Engineer: The Amphi-Trp domain-containing protein from Thermodesulfobacteriota poses a mixed chemical problem. Its strand edges need backbone hydrogen bonds, while the hydrophobic side chains between its sheet and helix need cover, with charged residues close by.

The target sequence is MAQEKVLFKSEEPKSLAEVADFLKTLAEKIVQGKITLRKGSEEITLAIPENVILEIKAEEKIKTSKTKYSLEIEIEWKEGETEGPLTLG

The starting minibinder, 92 residues long, is SFKRRKRRRRPDPNLMRLIIIFEDDGSLTVRAIRGGYYYEYGEDDIEGDSPFVQVQRRVFELARGVSTRAEFAEFFRRFGELFSELAELLAQ

A model of the two together, with the target as the first chain:
Amino acid sequence: MAQEKVLFKSEEPKSLAEVADFLKTLAEKIVQGKITLRKGSEEITLAIPENVILEIKAEEKIKTSKTKYSLEIEIEWKEGETEGPLTLG
Amino acid sequence: SFKRRKRRRRPDPNLMRLIIIFEDDGSLTVRAIRGGYYYEYGEDDIEGDSPFVQVQRRVFELARGVSTRAEFAEFFRRFGELFSELAELLAQ
């Protein structure tokens, strides 16, 4: 039976400008194929394979006094699929 | 413009997931998870013309056909530009 293991978790207040900067930095790290996530003394590095699955979810929660919005981006891949296609050396 | 609908979960010990959640209350959540659940989103019609719905449609258009790291990088770059535009709109 497979179990879920949280490797890293962060939830922080950020302005939209700060989120935009985060996304630009993330794009640079994705090109490099590695993302290092840091918070305090916690750190992990994720190796991003050449191909991943991108999933997007947008939610609208209607409340009595206002409507709340969220946008979720999920990148998925399987560990152990980081080798490329067959090549001849 | 569509999003995939969640379906029943199933365990996959080799699944890696990087999840980033943006909330309009100013929260940014980042989680990295190994194992656990696989699910797929269904497609839904998105109606209306509010600024947030327009951003959602553009995000789905940007995500169309993305599969390589270079394409993901461009997607996130363009996505950040959309957030800058939204920030300007909401500041009015």
């Amino acid at each position: 039976m497979a179990q879920e293991k949280v490797l890293f978790k962060s939830e922080e207040p950020k302005s939209l400008a700060e989120v935009a900067d985060f996304l630009k930095t993330l794009a640079e790290k994705i090109v490099q194929g590695k993302i290092t996530l840091r918070k305090g003394s916690e750190e992990i590095t994720l190796a991003i394979p050449e191909n991943v699955i991108l999933e997007i979810k947008a939610e609208e929660k209607i409340k009595t006094s206002k409507t709340k919005y969220s946008l979720e981006i999920e990148i998925e891949w399987k560990e152990g699929e980081t080798e490329g296609p067959l090549t001849l050396g | 413009s569509f999003k995939r609908r969640k379906r029943r979960r199933r365990p996959d010990p080799n699944l890696m997931r990087l999840i980033i959640i943006f909330e309009d209350d100013g929260s940014l959540t980042v989680r990295a998870i190994r194992g656990g659940y696989y699910y797929e989103y269904g497609e839904d019609d998105i109606e209306g013309d509010s600024p947030f719905v327009q951003v959602q449609r553009r995000v789905f258009e940007l995500a169309r056909g993305v599969s390589t790291r270079a394409e993901f990088a461009e997607f996130f770059r363009r996505f950040g530009e959309l957030f800058s535009e939204l920030a300007e709109l909401l500041a009015q």

How do they meet?

Analyst: Two binder strands pair with the target's strands, and two binder helices lie against its sheet and helix. These structures and all the binding effects are computed rather than measured, so they may be mistaken.

Engineer: Each trial mutates the best design so far and is compared with it. Does changing the binder's aspartate 44 to phenylalanine improve affinity?

Analyst: Yes, predicted affinity improves greatly. The aspartate, in a loop, has no lasting contact with the target, whereas the phenylalanine rests on target Ala58. Nearby, binder Ile46 gains contacts with target Glu59, Glu60 and Tyr69. Replacing a charge with a hydrophobic ring probably helps settle this loop against the sheet. The mutation is kept.

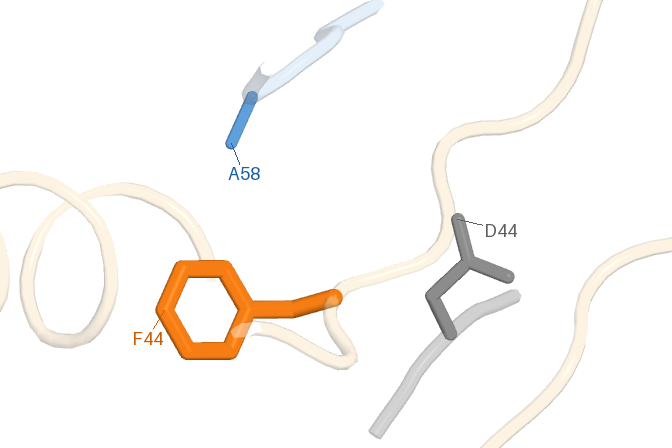
Aspartate 44 to phenylalanine near target Ala58, with the old binder laid onto the new pose, the old side chain gray, the new one orange and the target blue. In every panel, a dashed line is a polar contact in that particular model; the text counts only contacts that most of the models share.

Engineer: How do you rate arginine 77 to glutamine?

Analyst: Most likely neutral, by the prediction. This arginine in the binder's second helix only grazes target Ala27, and glutamine only grazes Lys24 and Ala27. Neither seems to contribute much, and the arginine stays.

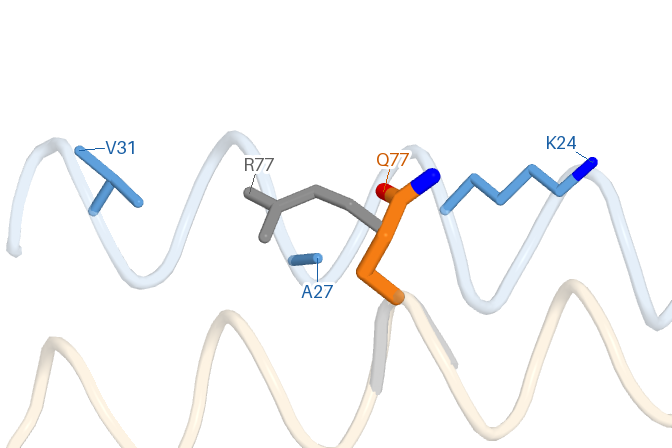
Arginine 77 to glutamine, with target Lys24, Ala27 and Val31.

Engineer: Does arginine 31 to tyrosine leave binding intact?

Analyst: Yes, predicted binding is essentially untouched. On the binder's second strand, either side chain lies against target Lys9. Removing a positive charge beside a lysine might seem helpful, but no benefit shows, and the binder's first helix loses contacts with target Tyr69 and Ser70. The tyrosine is not kept.

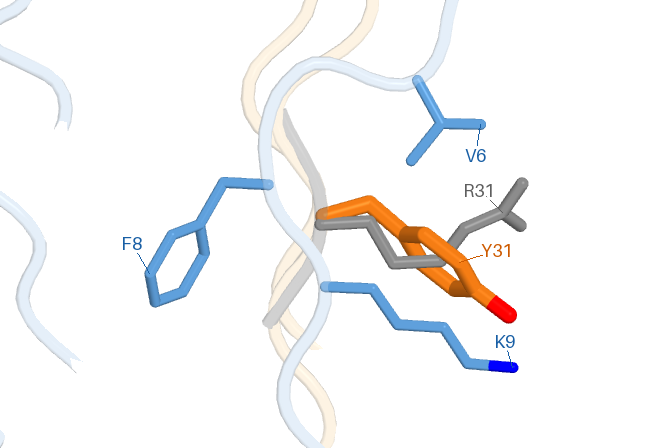
Arginine 31 to tyrosine, with target Val6, Phe8 and Lys9.

Engineer: Tell me whether phenylalanine 72 to leucine improves affinity.

Analyst: Yes, modelled affinity improves. From the second helix, the phenylalanine touches target Val52, Ile53 and Leu54. Leucine gives up Ile53, holds the other two, and reaches target Ile30 and Ile75. Its smaller, branched shape may fit better between the target's helix and sheet, although binder Arg69 loses a hydrogen bond to the target backbone. Leu72 joins Phe44 in the best design so far.

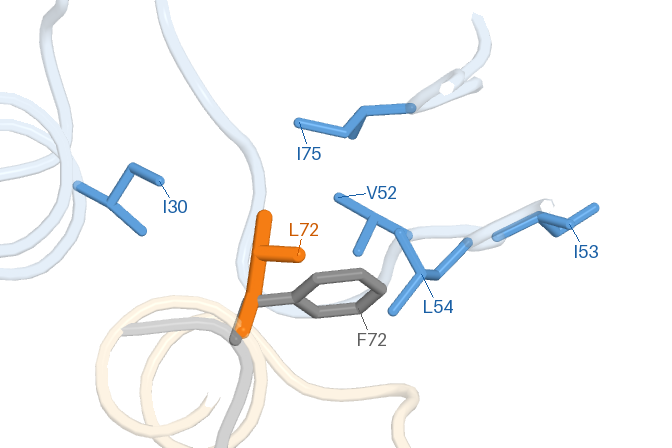
Phenylalanine 72 to leucine, with target Ile30, Val52, Ile53, Leu54 and Ile75.

Engineer: Rate phenylalanine 22 to isoleucine.

Analyst: It is predicted to be neutral. This first-strand position trades contact with target Leu16 for Leu23, while keeping its contact with Val19 and its backbone hydrogen bond to Leu71. One hydrophobic contact apparently substitutes for another. The binder keeps its phenylalanine.

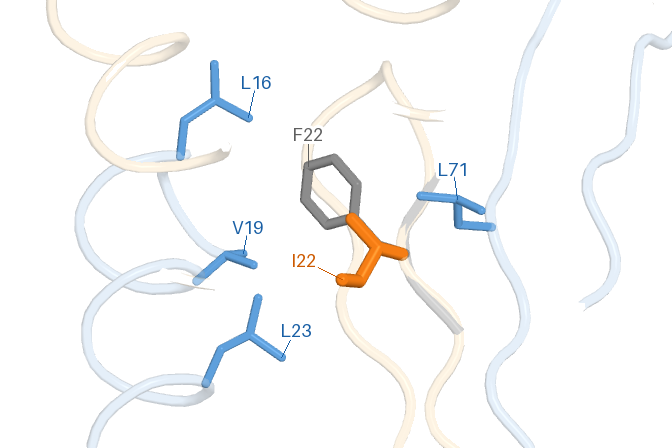
Phenylalanine 22 to isoleucine, with target Leu16, Val19, Leu23 and Leu71.

Engineer: Does binding hold up with arginine 69 to leucine?

Analyst: Yes, computed binding hardly moves. In the second helix, leucine loses the arginine's contacts with target Ile30 and Gly33 and its hydrogen bond to the backbone of Ile48. It still lies along the target's Ile48, Pro49 and Glu50 and keeps the backbone bond to Glu50, which may be enough. The arginine stays.

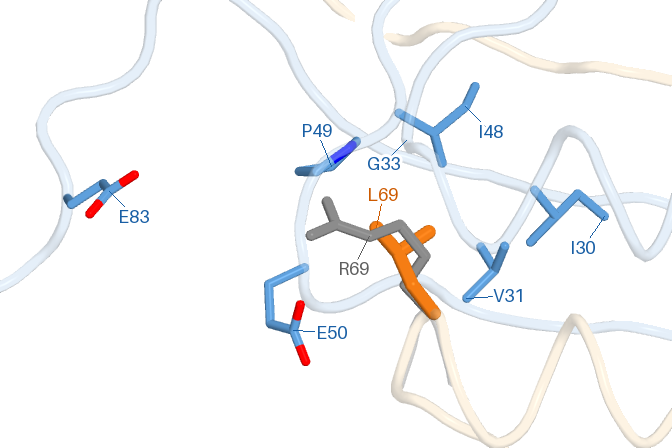
Arginine 69 to leucine, with target Ile30, Gly33, Ile48, Pro49 and Glu50.

Engineer: Does arginine 4 to phenylalanine raise affinity?

Analyst: No, predicted affinity drops. The arginine, in the binder's opening loop, forms a salt bridge with target Glu55. Phenylalanine instead leans on target Ile56 and Lys57. Binder Tyr41 also loses its hydrogen bond to Glu55, and binder Ile46 leaves target Glu59 and Glu60. The new packing seemingly cannot repay those losses, so the mutation is dropped.

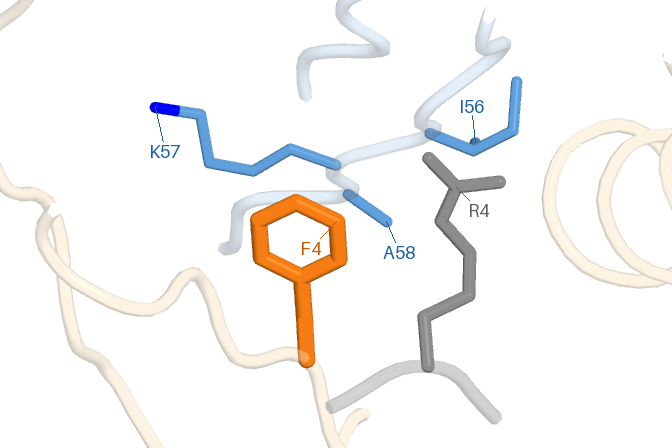
Arginine 4 to phenylalanine, with the old binder laid onto the new pose, near target Ile56, Lys57 and Ala58.

Engineer: How does valine 59 to tryptophan rate?

Analyst: Most likely harmful, by the prediction. Valine in the first helix sits against target Ile56 and Leu71. Tryptophan adds Lys57, Ala58 and Ile73, but binder Phe44 and Ile46 both lose target Ala58, and binder Tyr41 loses its bond to target Glu55. The bulky indole probably crowds out the neighbouring loop. The valine stays.

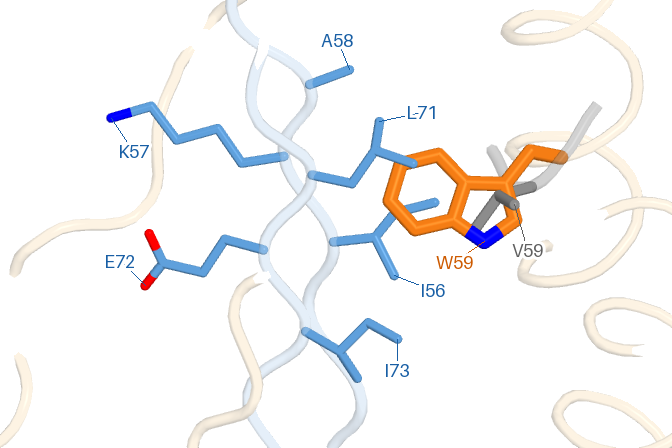
Valine 59 to tryptophan, with target Ile56, Lys57, Ala58, Leu71 and Ile73.

Engineer: Does arginine 31 to isoleucine preserve binding?

Analyst: Yes, modelled binding is about the same. Isoleucine generally suits a strand, but here it simply takes over the arginine's contact with target Lys9 and adds no other. It is not carried forward.

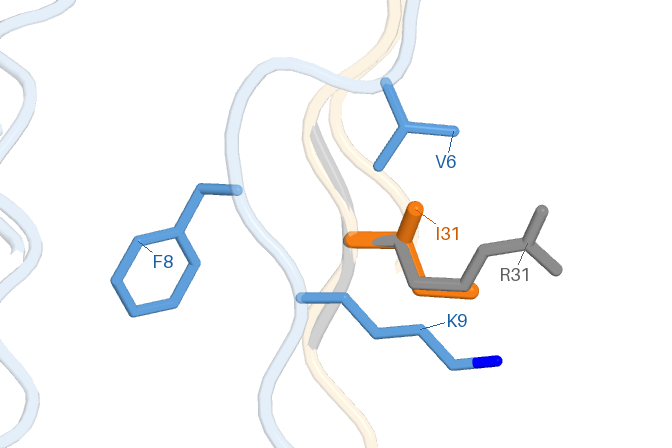
Arginine 31 to isoleucine, with target Val6, Phe8 and Lys9.

Engineer: Is affinity any better with phenylalanine 79 to alanine?

Analyst: Yes, predicted affinity improves. This second-helix ring contacts target Leu23, Leu71 and Ile73, while alanine merely brushes Leu23, so the position's own contacts do not explain the gain. Elsewhere, binder Phe83 now reaches target Leu71 and binder Arg17 meets target Glu76, though binder Phe60 leaves target Ala58. Removing a ring may let its neighbours settle. Ala79 joins Phe44 and Leu72 in the best design so far.

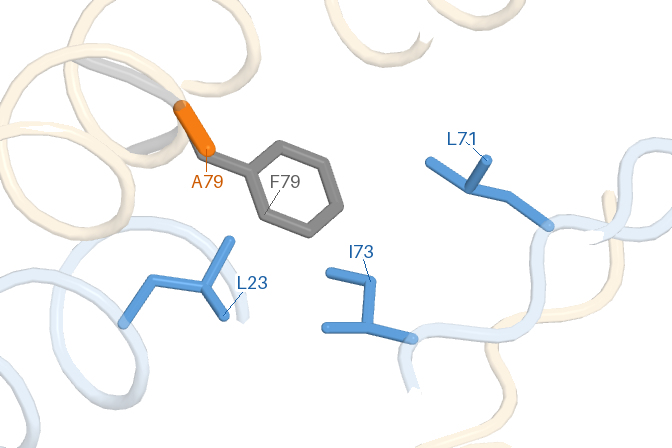
Phenylalanine 79 to alanine, with target Leu23, Leu71 and Ile73.

Engineer: Rate phenylalanine 75 to isoleucine.

Analyst: It is expected to be harmful. One helical turn from binder Ala79, this ring covers target Leu54, Ile56 and Ile73. Isoleucine makes no consistent contact with the target. It is hydrophobic too, but presumably too short to reach the sheet. The phenylalanine is retained.

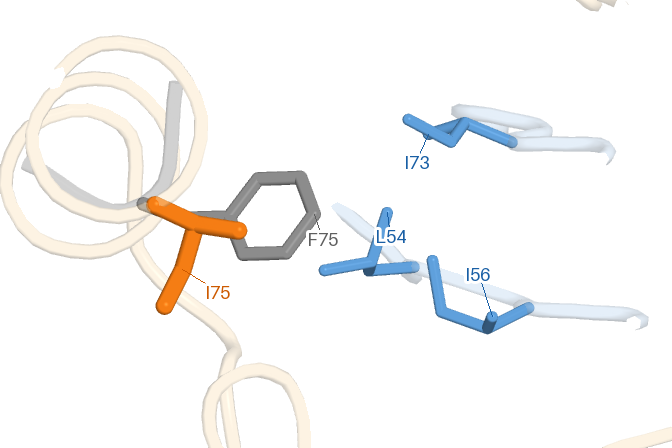
Phenylalanine 75 to isoleucine, with target Leu54, Ile56 and Ile73.

Engineer: Does leucine 15 to valine leave binding intact?

Analyst: Yes, predicted binding is essentially unchanged. On the first strand, leucine skims target Glu76 and Trp77, and valine skims Trp77 and Lys78. Binder Tyr39 and Tyr41 lose hydrogen bonds to the target at no evident cost. The leucine stays.

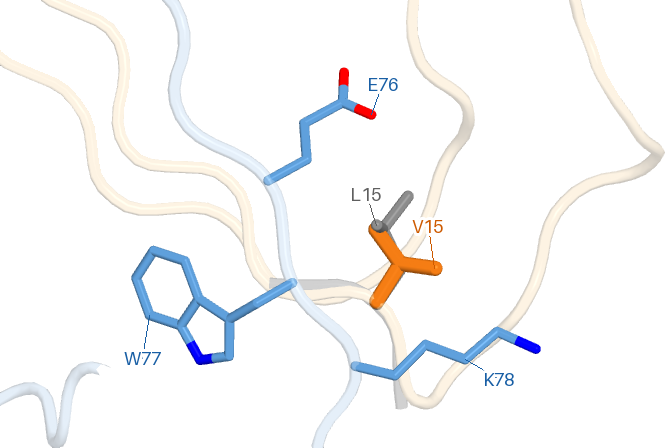
Leucine 15 to valine, with target Glu76, Trp77 and Lys78.

Engineer: Tell me whether tyrosine 39 to lysine improves affinity.

Analyst: No, computed affinity is steady. This loop position keeps its backbone hydrogen bond to target Glu76, and lysine adds contact with target Glu74. The charges are complementary, but no salt bridge appears, and binder Arg17 loses its contact with Glu76. The lysine is not adopted.

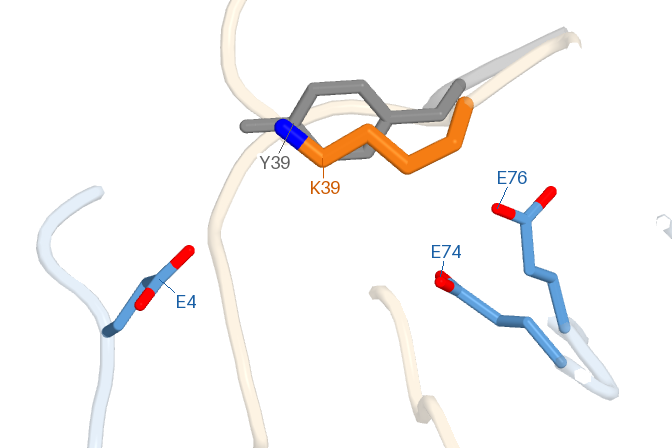
Tyrosine 39 to lysine, with target Glu4, Glu74 and Glu76.

Engineer: How do you rate threonine 29 to asparagine?

Analyst: Most likely neutral, as modelled. Threonine on the second strand lightly touches target Ser10 and Glu11. Asparagine sits more firmly on Glu11, but binder Ser27 loses its hydrogen bond to that glutamate, so the changes may cancel. The threonine stays.

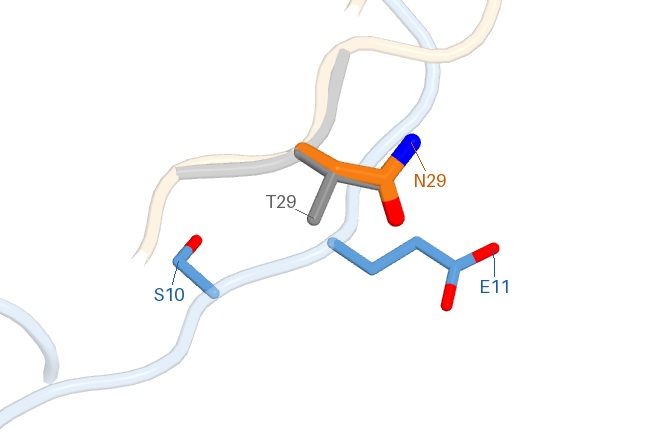
Threonine 29 to asparagine, with target Ser10 and Glu11.

Engineer: Does binding hold up with leucine 15 to phenylalanine?

Analyst: Yes, it is predicted to stay about level. The ring rests on target Glu76 and Trp77, which leucine only skims, while binder Tyr39 loses its bond to Glu76. As with valine, a change of size seems to matter little here, and leucine remains.

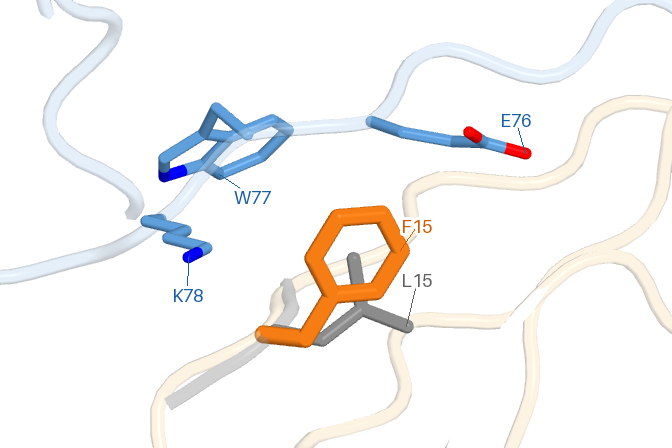
Leucine 15 to phenylalanine, with target Glu76, Trp77 and Lys78.

Engineer: Does arginine 31 to glutamine improve affinity?

Analyst: No, predicted affinity is steady. Glutamine lies against target Lys9 just as arginine, tyrosine and isoleucine do, which suggests that this contact has little chemical preference. The arginine stays.

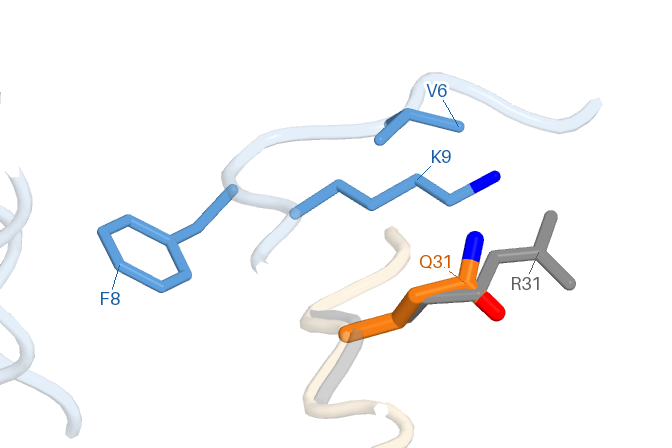
Arginine 31 to glutamine, with target Val6, Phe8 and Lys9.

Engineer: Which design ranks best overall?

Analyst: The one combining aspartate 44 to phenylalanine, phenylalanine 72 to leucine and phenylalanine 79 to alanine. It is predicted to bind far better than the start, and its interface is modelled with confidence.

Its sequence is SFKRRKRRRRPDPNLMRLIIIFEDDGSLTVRAIRGGYYYEYGEFDIEGDSPFVQVQRRVFELARGVSTRAELAEFFRRAGELFSELAELLAQ

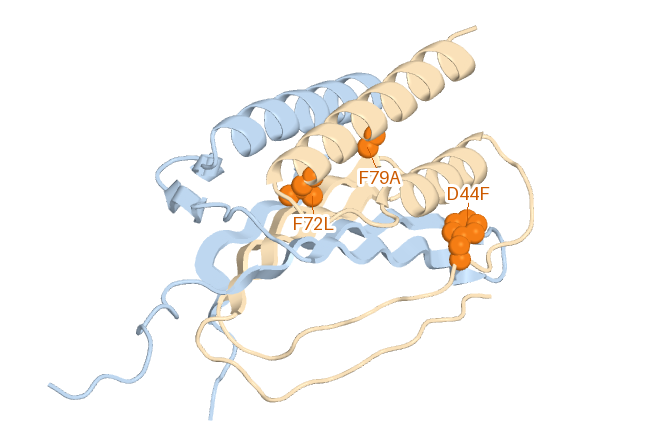
The whole final complex, with the target pale blue, the binder pale orange and the side chains that differ from the start as orange spheres.

Engineer: What does this target want from a binder?

Analyst: The predictions favor backbone pairing along both strand edges, through binder Met16, Leu18, Ile20 and Phe22 on one side and Leu28, Val30 and Ala32 on the other. They also favor hydrophobic side chains sized to their places. In the binder, that means a ring at 44 over target Ala58, leucine at 72, a ring at 75 that reaches the sheet, and small residues at 59 and 79. Binder Phe76 and Phe83 cover the target's helix, though no trial tests them, and arginine is favored over phenylalanine at 4, probably for its pairing with target Glu55.

The changes to avoid, by these predictions, are trading that arginine for a ring, crowding binder position 59 with tryptophan and shortening 75. The substitutions tried at binder positions 15, 22, 29, 31, 39, 69 and 77 make little predicted difference.